Interviewer: The target is a DUF1499 domain-containing protein from a Gemmatimonadota bacterium: MKGLLRGLTSNRAETDPHSPDPRLRGRTYAISFDQVWNAALALSGGQLPRWSVSSADDGGGIIRARVRARLLDNVDDVRIAVILDENGQTRVDVTSTSLLRKRDLGANARHIHRFLRALDTKLGATQALILDATREAQFSA

The starting design is a nanobody, numbered sequentially along its chain: QVQLQESGGGLVQPGGSLRLSCAASGTTLSKNTMGWYRQAPGKERELVASIAPGGRTSYAESVEGRFTISRDNVKNTLYLQMNSLKPEDTAMYYCRDFDSGSWGQGTQVTVSS

Folding the sequences together gives this model.
């Protein structure tokens, strides 16, 4: 659970179900692994502007992508993990790290937020399909 | 339904070149993210190259500078130009439509020293 984000004072942001920043809690979807994986891969592979995929491990559920700034010569590395959990739900966690700068001025957190919102939209995920990973009874609903 | 058919594989000497093709139907390649994967015997499939709807490309480190992904939107066909081939490039090569998750059946590339 423990990732506290340092986006405004560091070069890295990551998701954590317990994050105090709601943009950075990741996603737990009541949507099949395959649907979530295909959507994540398509978005990170360039359906999001200035994103491109550098590697994809379909068996391990890991995508590596690069995000390039529109107006600056910055490149950020994004790791997307898509995991089928023990309750049959699909967990998505994201880490974004700047390759060339020491302070990202919130860019890495914004990459994560934009990715997760786009993922919700592409999956057609309603509020009922996005679960709170911190609740022990969420799978019984 | 999405159908993907690869062709152009074969046997080639080290240092040689091949061009793979992937003819697509049931999908519009220019609107999708597309990729080439390869799988050597006993290994997992690995992403080799991808191309986004806007034309941005990306490559695995092992092939960067040697392979080029492209597409012909009129023919709805994806390509992989493979130059300076090495024995370690020997694999079954697969086309993938990232949006649908569809795979082609593959085409064999064998680089024999």
């Amino acid at each position: 659970m423990k990732g506290l984000l340092r986006g405004l004072t560091s070069n890295r942001a990551e998701t954590d179900p317990h994050s105090p920043d709601p943009r950075l809690r990741g996603r737990t979807y009541a949507i099949s692994f395959d649907q979530v994986w295909n959507a994540a891969l398509a978005l990170s592979g360039g359906q999001l502007p200035r994103w491109s995929v550098s590697s994809a491990d379909d068996g391990g559920g890991i995508i590596r992508a690069r995000v390039r700034a529109r107006l600056l010569d910055n490149v950020d590395d994004v790791r997307i993990a898509v995991i089928l959990d023990e309750n049959g739900q699909t967990r998505v966690d994201v880490t974004s790290t700047s390759l060339l700068r020491k302070r990202d001025l919130g860019a890495n957190a914004r990459h994560i937020h934009r990715f997760l919102r786009a993922l919700d939209t592409k999956l057609g995920a309603t509020q009922a399909l996005i679960l709170d990973a911190t609740r022990e009874a969420q799978f019984s609903a | 339904q999405v159908q993907l058919q690869e062709s152009g594989g074969g046997l080639v000497q080290p240092g040689g070149s091949l061009r793979l093709s992937c003819a697509a139907s049931g999908t519009t390649l220019s609107k999708n993210t597309m990729g080439w994967y390869r799988q050597a015997p006993g290994k997992e499939r690995e992403l080799v190259a991808s191309i986004a709807p806007g034309g941005r490309t990306s490559y695995a480190e092992s092939v960067e500078g040697r392979f080029t992904i492209s597409r012909d939107n009129v023919k709805n066909t994806l390509y992989l130009q493979m130059n300076s081939l090495k024995p370690e490039d020997t694999a079954m090569y697969y086309c993938r439509d990232f949006d649908s998750g569809s795979w082609g059946q593959g085409t064999q590339v064998t680089v024999s020293s």

How does it sit?

Designer: It spans a helix and neighboring strands. Binder T33 and F98 rest on the helix around target A42, while binder L47 and S58 meet the strand at target V53. Binder R96 and D99 form salt bridges with target D58 and K122, respectively. All structures and outcomes here are computed predictions, unconfirmed by experiment.

Interviewer: What does T33R in CDR1 do?

Designer: It is predicted to be very harmful. Threonine lies against target A42 and G45 and hydrogen-bonds to the A42 backbone. Arginine yields no reliable pose, probably because it is too long to fit so near the helix.

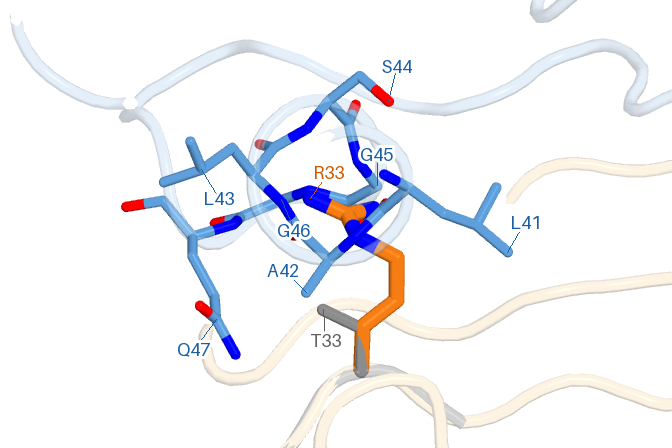
T33R is overlaid on the starting pose near target A42 and G45, with the old side chain gray, the new one orange and target residues blue. Dashes in these pictures mark polar contacts in a single prediction; some don't hold up in repeat predictions, and the text doesn't count them.

Interviewer: And R56Y in CDR2?

Designer: It comes out level in the prediction. Arginine grazes target R50 and W51, whereas tyrosine rests on target S52 and hydrogen-bonds to R68. Elsewhere, hydrogen bonds to target D58 and N38 disappear, as does a like-charge encounter with D57, so gains and losses may cancel. The starting sequence remains the working design.

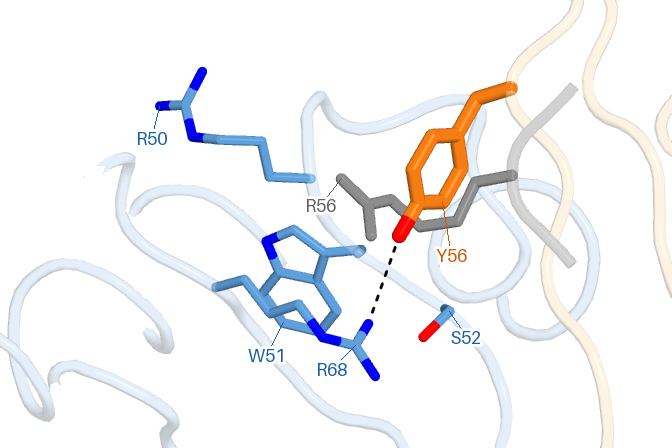
R56Y is shown with target R50, W51, S52 and R68.

Interviewer: What about F98Y in CDR3?

Designer: That design underperforms badly in silico. Phenylalanine covers target L41 and A42, and with tyrosine the binder has no dependable placement. The added hydroxyl presumably suits this nonpolar patch poorly.

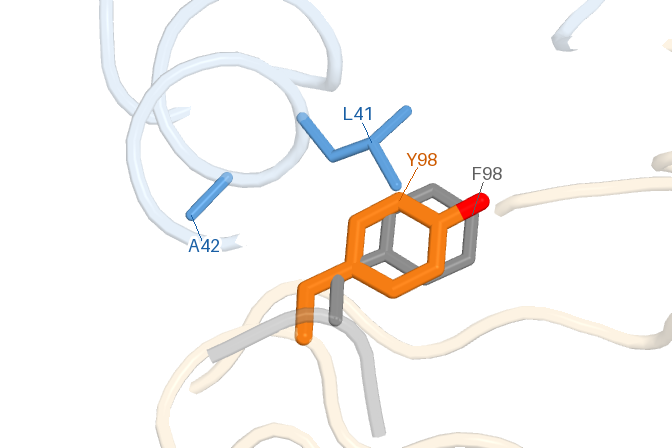
F98Y appears beside target L41 and A42.

Interviewer: How does N32S in CDR1 fare?

Designer: It is predicted to be harmless, with no gain, and is not kept. Both side chains only brush target Q47.

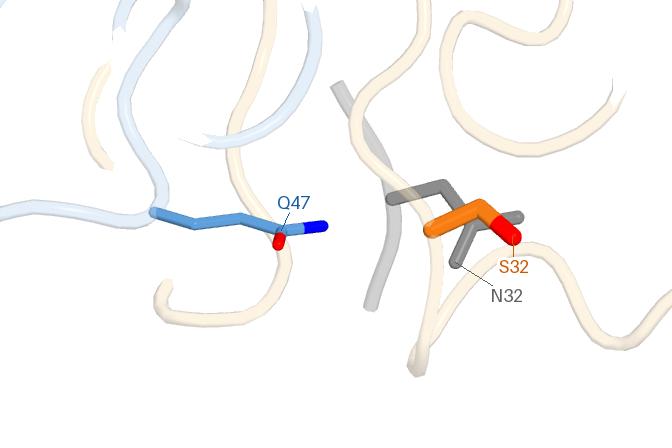
N32S is drawn with target Q47.

Interviewer: And S58Q in CDR2?

Designer: It is predicted to weaken binding sharply. Serine hydrogen-bonds to the backbone of target V53. Glutamine is also polar, but no convincing complex emerges, suggesting that only a short side chain fits against this strand.

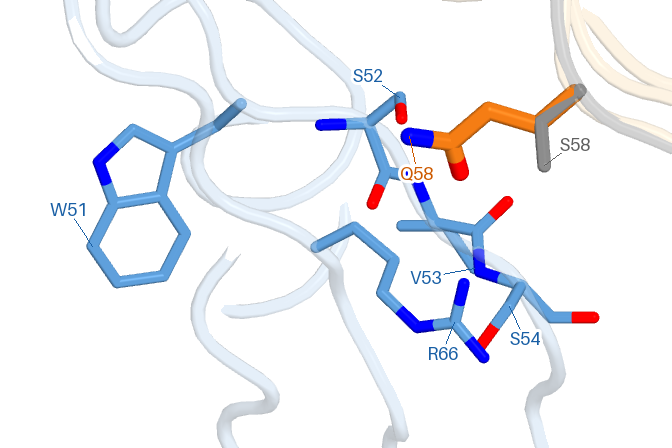
S58Q is overlaid on the starting pose near target S52, V53 and S54.

Interviewer: What happens with F98L?

Designer: It comes out far behind in the prediction. Phenylalanine's fit on target L41 and A42 gives way to an uncertain pose. Since leucine is nonpolar and tyrosine aromatic, the patch seems to need both properties together.

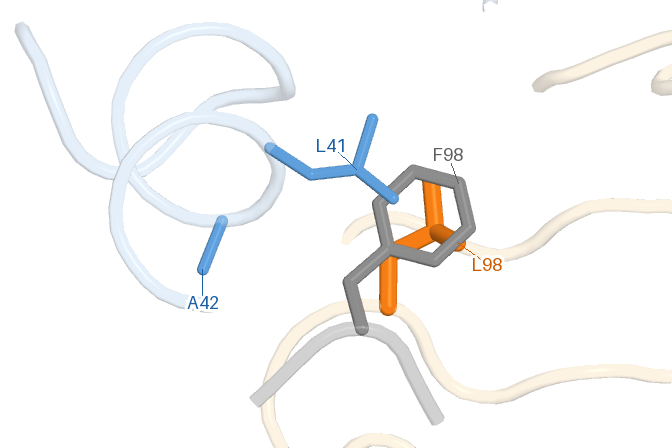
F98L is shown with target L41 and A42.

Interviewer: And S50Y in CDR2?

Designer: This substitution is predicted to be very harmful. Serine has no consistent target contact, yet tyrosine leaves the binder without a credible pose. There may be no room for a ring between the proteins.

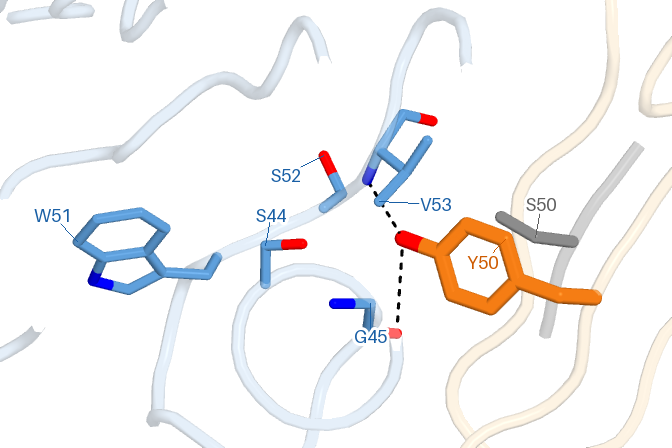
S50Y appears with target S44, G45, W51, S52 and V53.

Interviewer: What does T33V do?

Designer: It outperforms the start in silico and becomes the working design. Valine gives up the hydrogen bond but keeps contact with target A42 and G45 and adds G46, while binder P53 stops resting on target Q47. Valine is about threonine's size, so a compact nonpolar group apparently suits the shallow surface these small residues form.

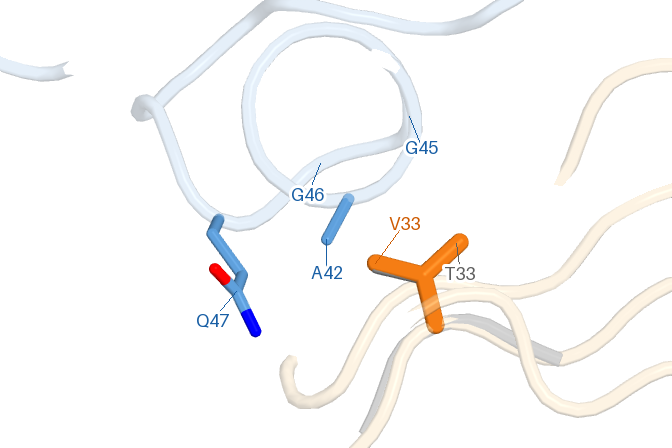
T33V is drawn with target A42, G45, G46 and Q47.

Interviewer: How about P53I in CDR2?

Designer: It comes out behind in the prediction. Proline now only skims target G46, while isoleucine leans on target Q47. The added contact does not explain the loss; perhaps proline's rigidity shapes the loop.

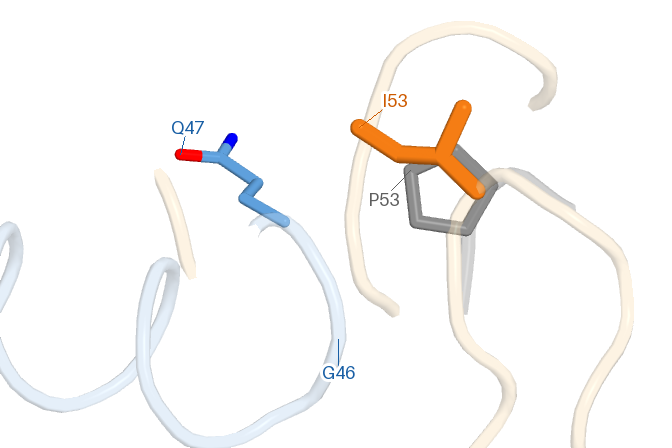
P53I is shown beside target G46 and Q47.

Interviewer: What about R56Y with T33V in place?

Designer: Here it is predicted to strengthen binding, and it joins the working design. In this background, binder R56 sits near target R68, positive against positive. Tyrosine lies against target S52 and R68, plausibly replacing repulsion with packing. A substitution's value can depend on what accompanies it.

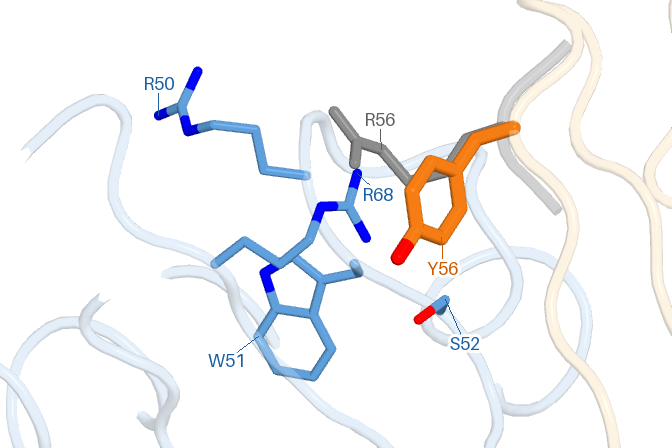
R56Y appears with target R50, W51, S52 and R68.

Interviewer: And G101F in CDR3?

Designer: It underperforms in silico. Glycine hardly reaches target N38, whereas phenylalanine presses on target D34, Q35 and N38. Those polar residues may be poor partners for the ring, or the loop may need glycine's flexibility.

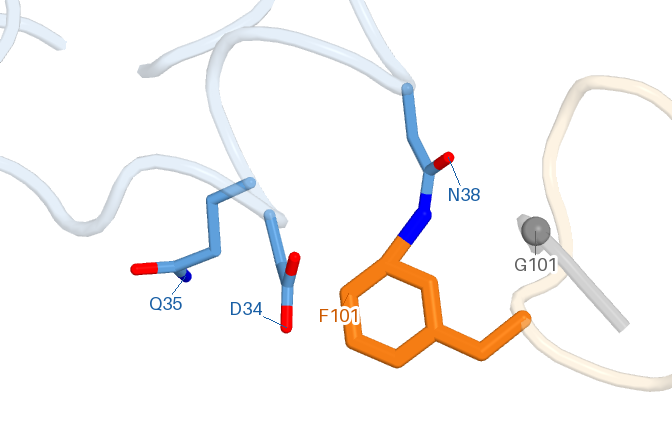
G101F is drawn with target D34, Q35 and N38.

Interviewer: How does Y56L compare?

Designer: It is predicted to be harmless but no better, so tyrosine stays. Leucine retains the contact with target S52 and trades target R68 for R50. An aromatic ring seems optional here.

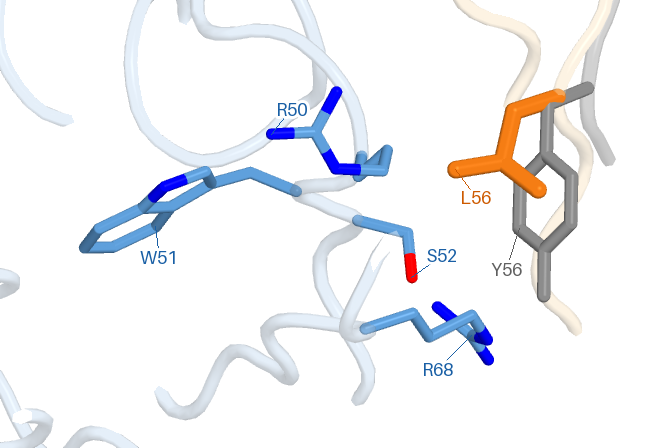
Y56L is shown with target R50, W51, S52 and R68.

Interviewer: What about S58R?

Designer: That design falls far behind in the prediction. Serine's bond to the target V53 backbone gives way to an unreliable pose. As with glutamine, length is the likely problem.

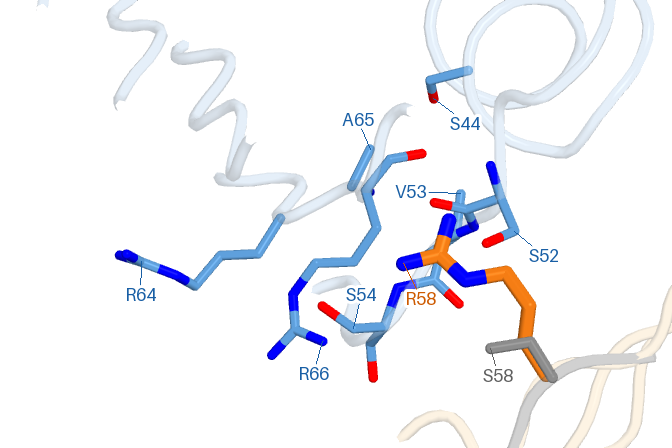
S58R is overlaid on the working design's pose near target V53, R64 and R66.

Interviewer: And P53N?

Designer: It underperforms severely in silico. Proline grazes target G46, and asparagine grazes both G46 and Q47, so the contacts offer little explanation. Together with isoleucine, it points toward a structural role for proline.

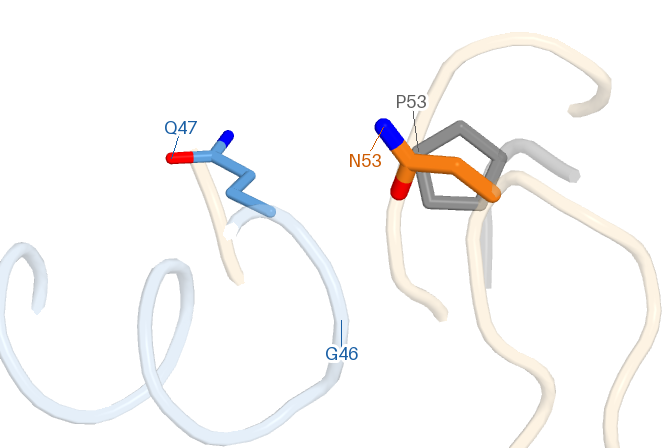
P53N appears beside target G46 and Q47.

Interviewer: What does D99K in CDR3 do?

Designer: It is predicted to weaken binding greatly. Aspartate hydrogen-bonds to target Q47 and pairs with target K122. Lysine gives no trustworthy complex, probably because it turns that attraction into repulsion.

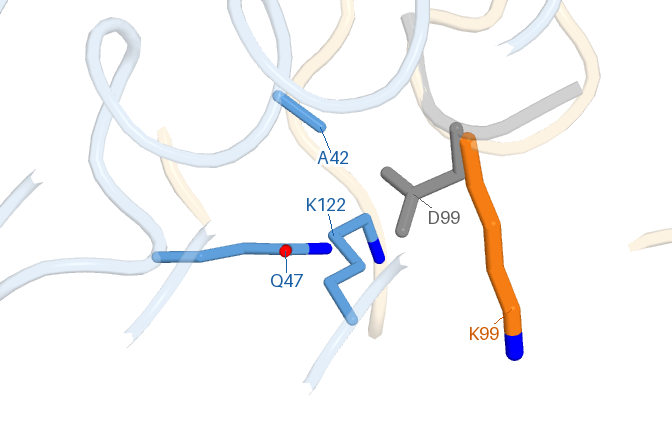
D99K is overlaid on the working design's pose near target A42, Q47 and K122.

Interviewer: And G54E in CDR2?

Designer: It is predicted to be helpful and is kept. Glycine has no lasting contact, while glutamate lightly touches target G46 and R50, and binder K31 gains a backbone hydrogen bond to target Q47. Attraction to that arginine or a small shift of the loops may contribute, though such light contacts cannot settle the cause.

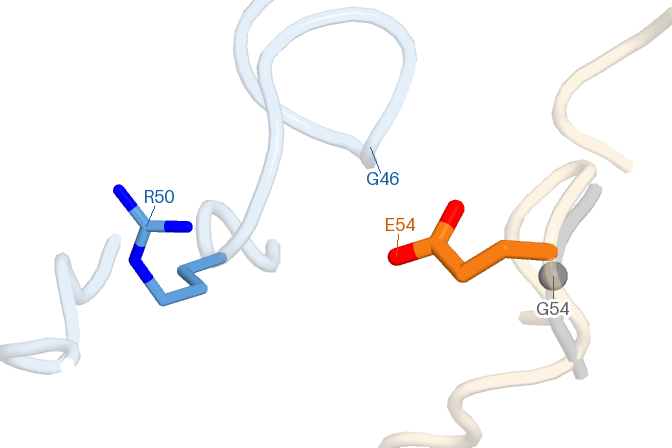
G54E is drawn with target G46 and R50.

Interviewer: Which design is best overall?

Designer: T33V+G54E+R56Y, which comes out far ahead of the start in the prediction: QVQLQESGGGLVQPGGSLRLSCAASGTTLSKNVMGWYRQAPGKERELVASIAPEGYTSYAESVEGRFTISRDNVKNTLYLQMNSLKPEDTAMYYCRDFDSGSWGQGTQVTVSS

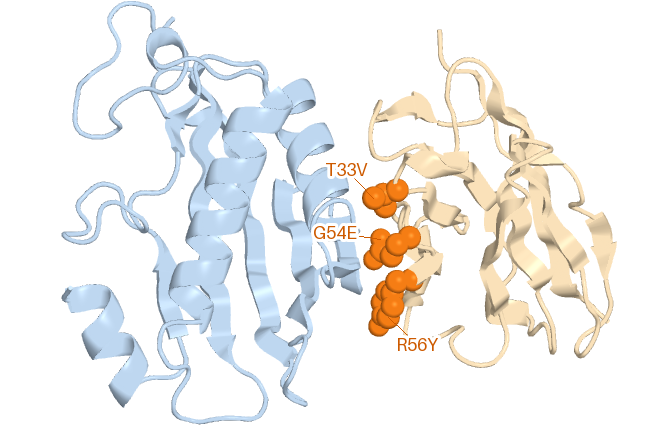
The final complex shows the target in pale blue and the binder in pale orange, with the T33V+G54E+R56Y side chains as orange spheres.

Interviewer: What does this target want from a binder?

Designer: Against its helix, the predictions favor compact, nonpolar valine at binder position 33 and phenylalanine at 98. Along its strands, they favor a short hydrogen-bonding serine at binder 58 and, alongside V33, an uncharged tyrosine or leucine at 56. The nearby binder loop does best with P53 and E54.

Binder D99 should stay acidic opposite target K122. Binder Y37 and R96 hold target D58, and binder L47 covers target V53, though no substitution tests those three.

The predictions argue against long or bulky side chains at binder 33, 50, 58 and 101, replacing P53, reversing the charge at 99, and even conservative changes to F98.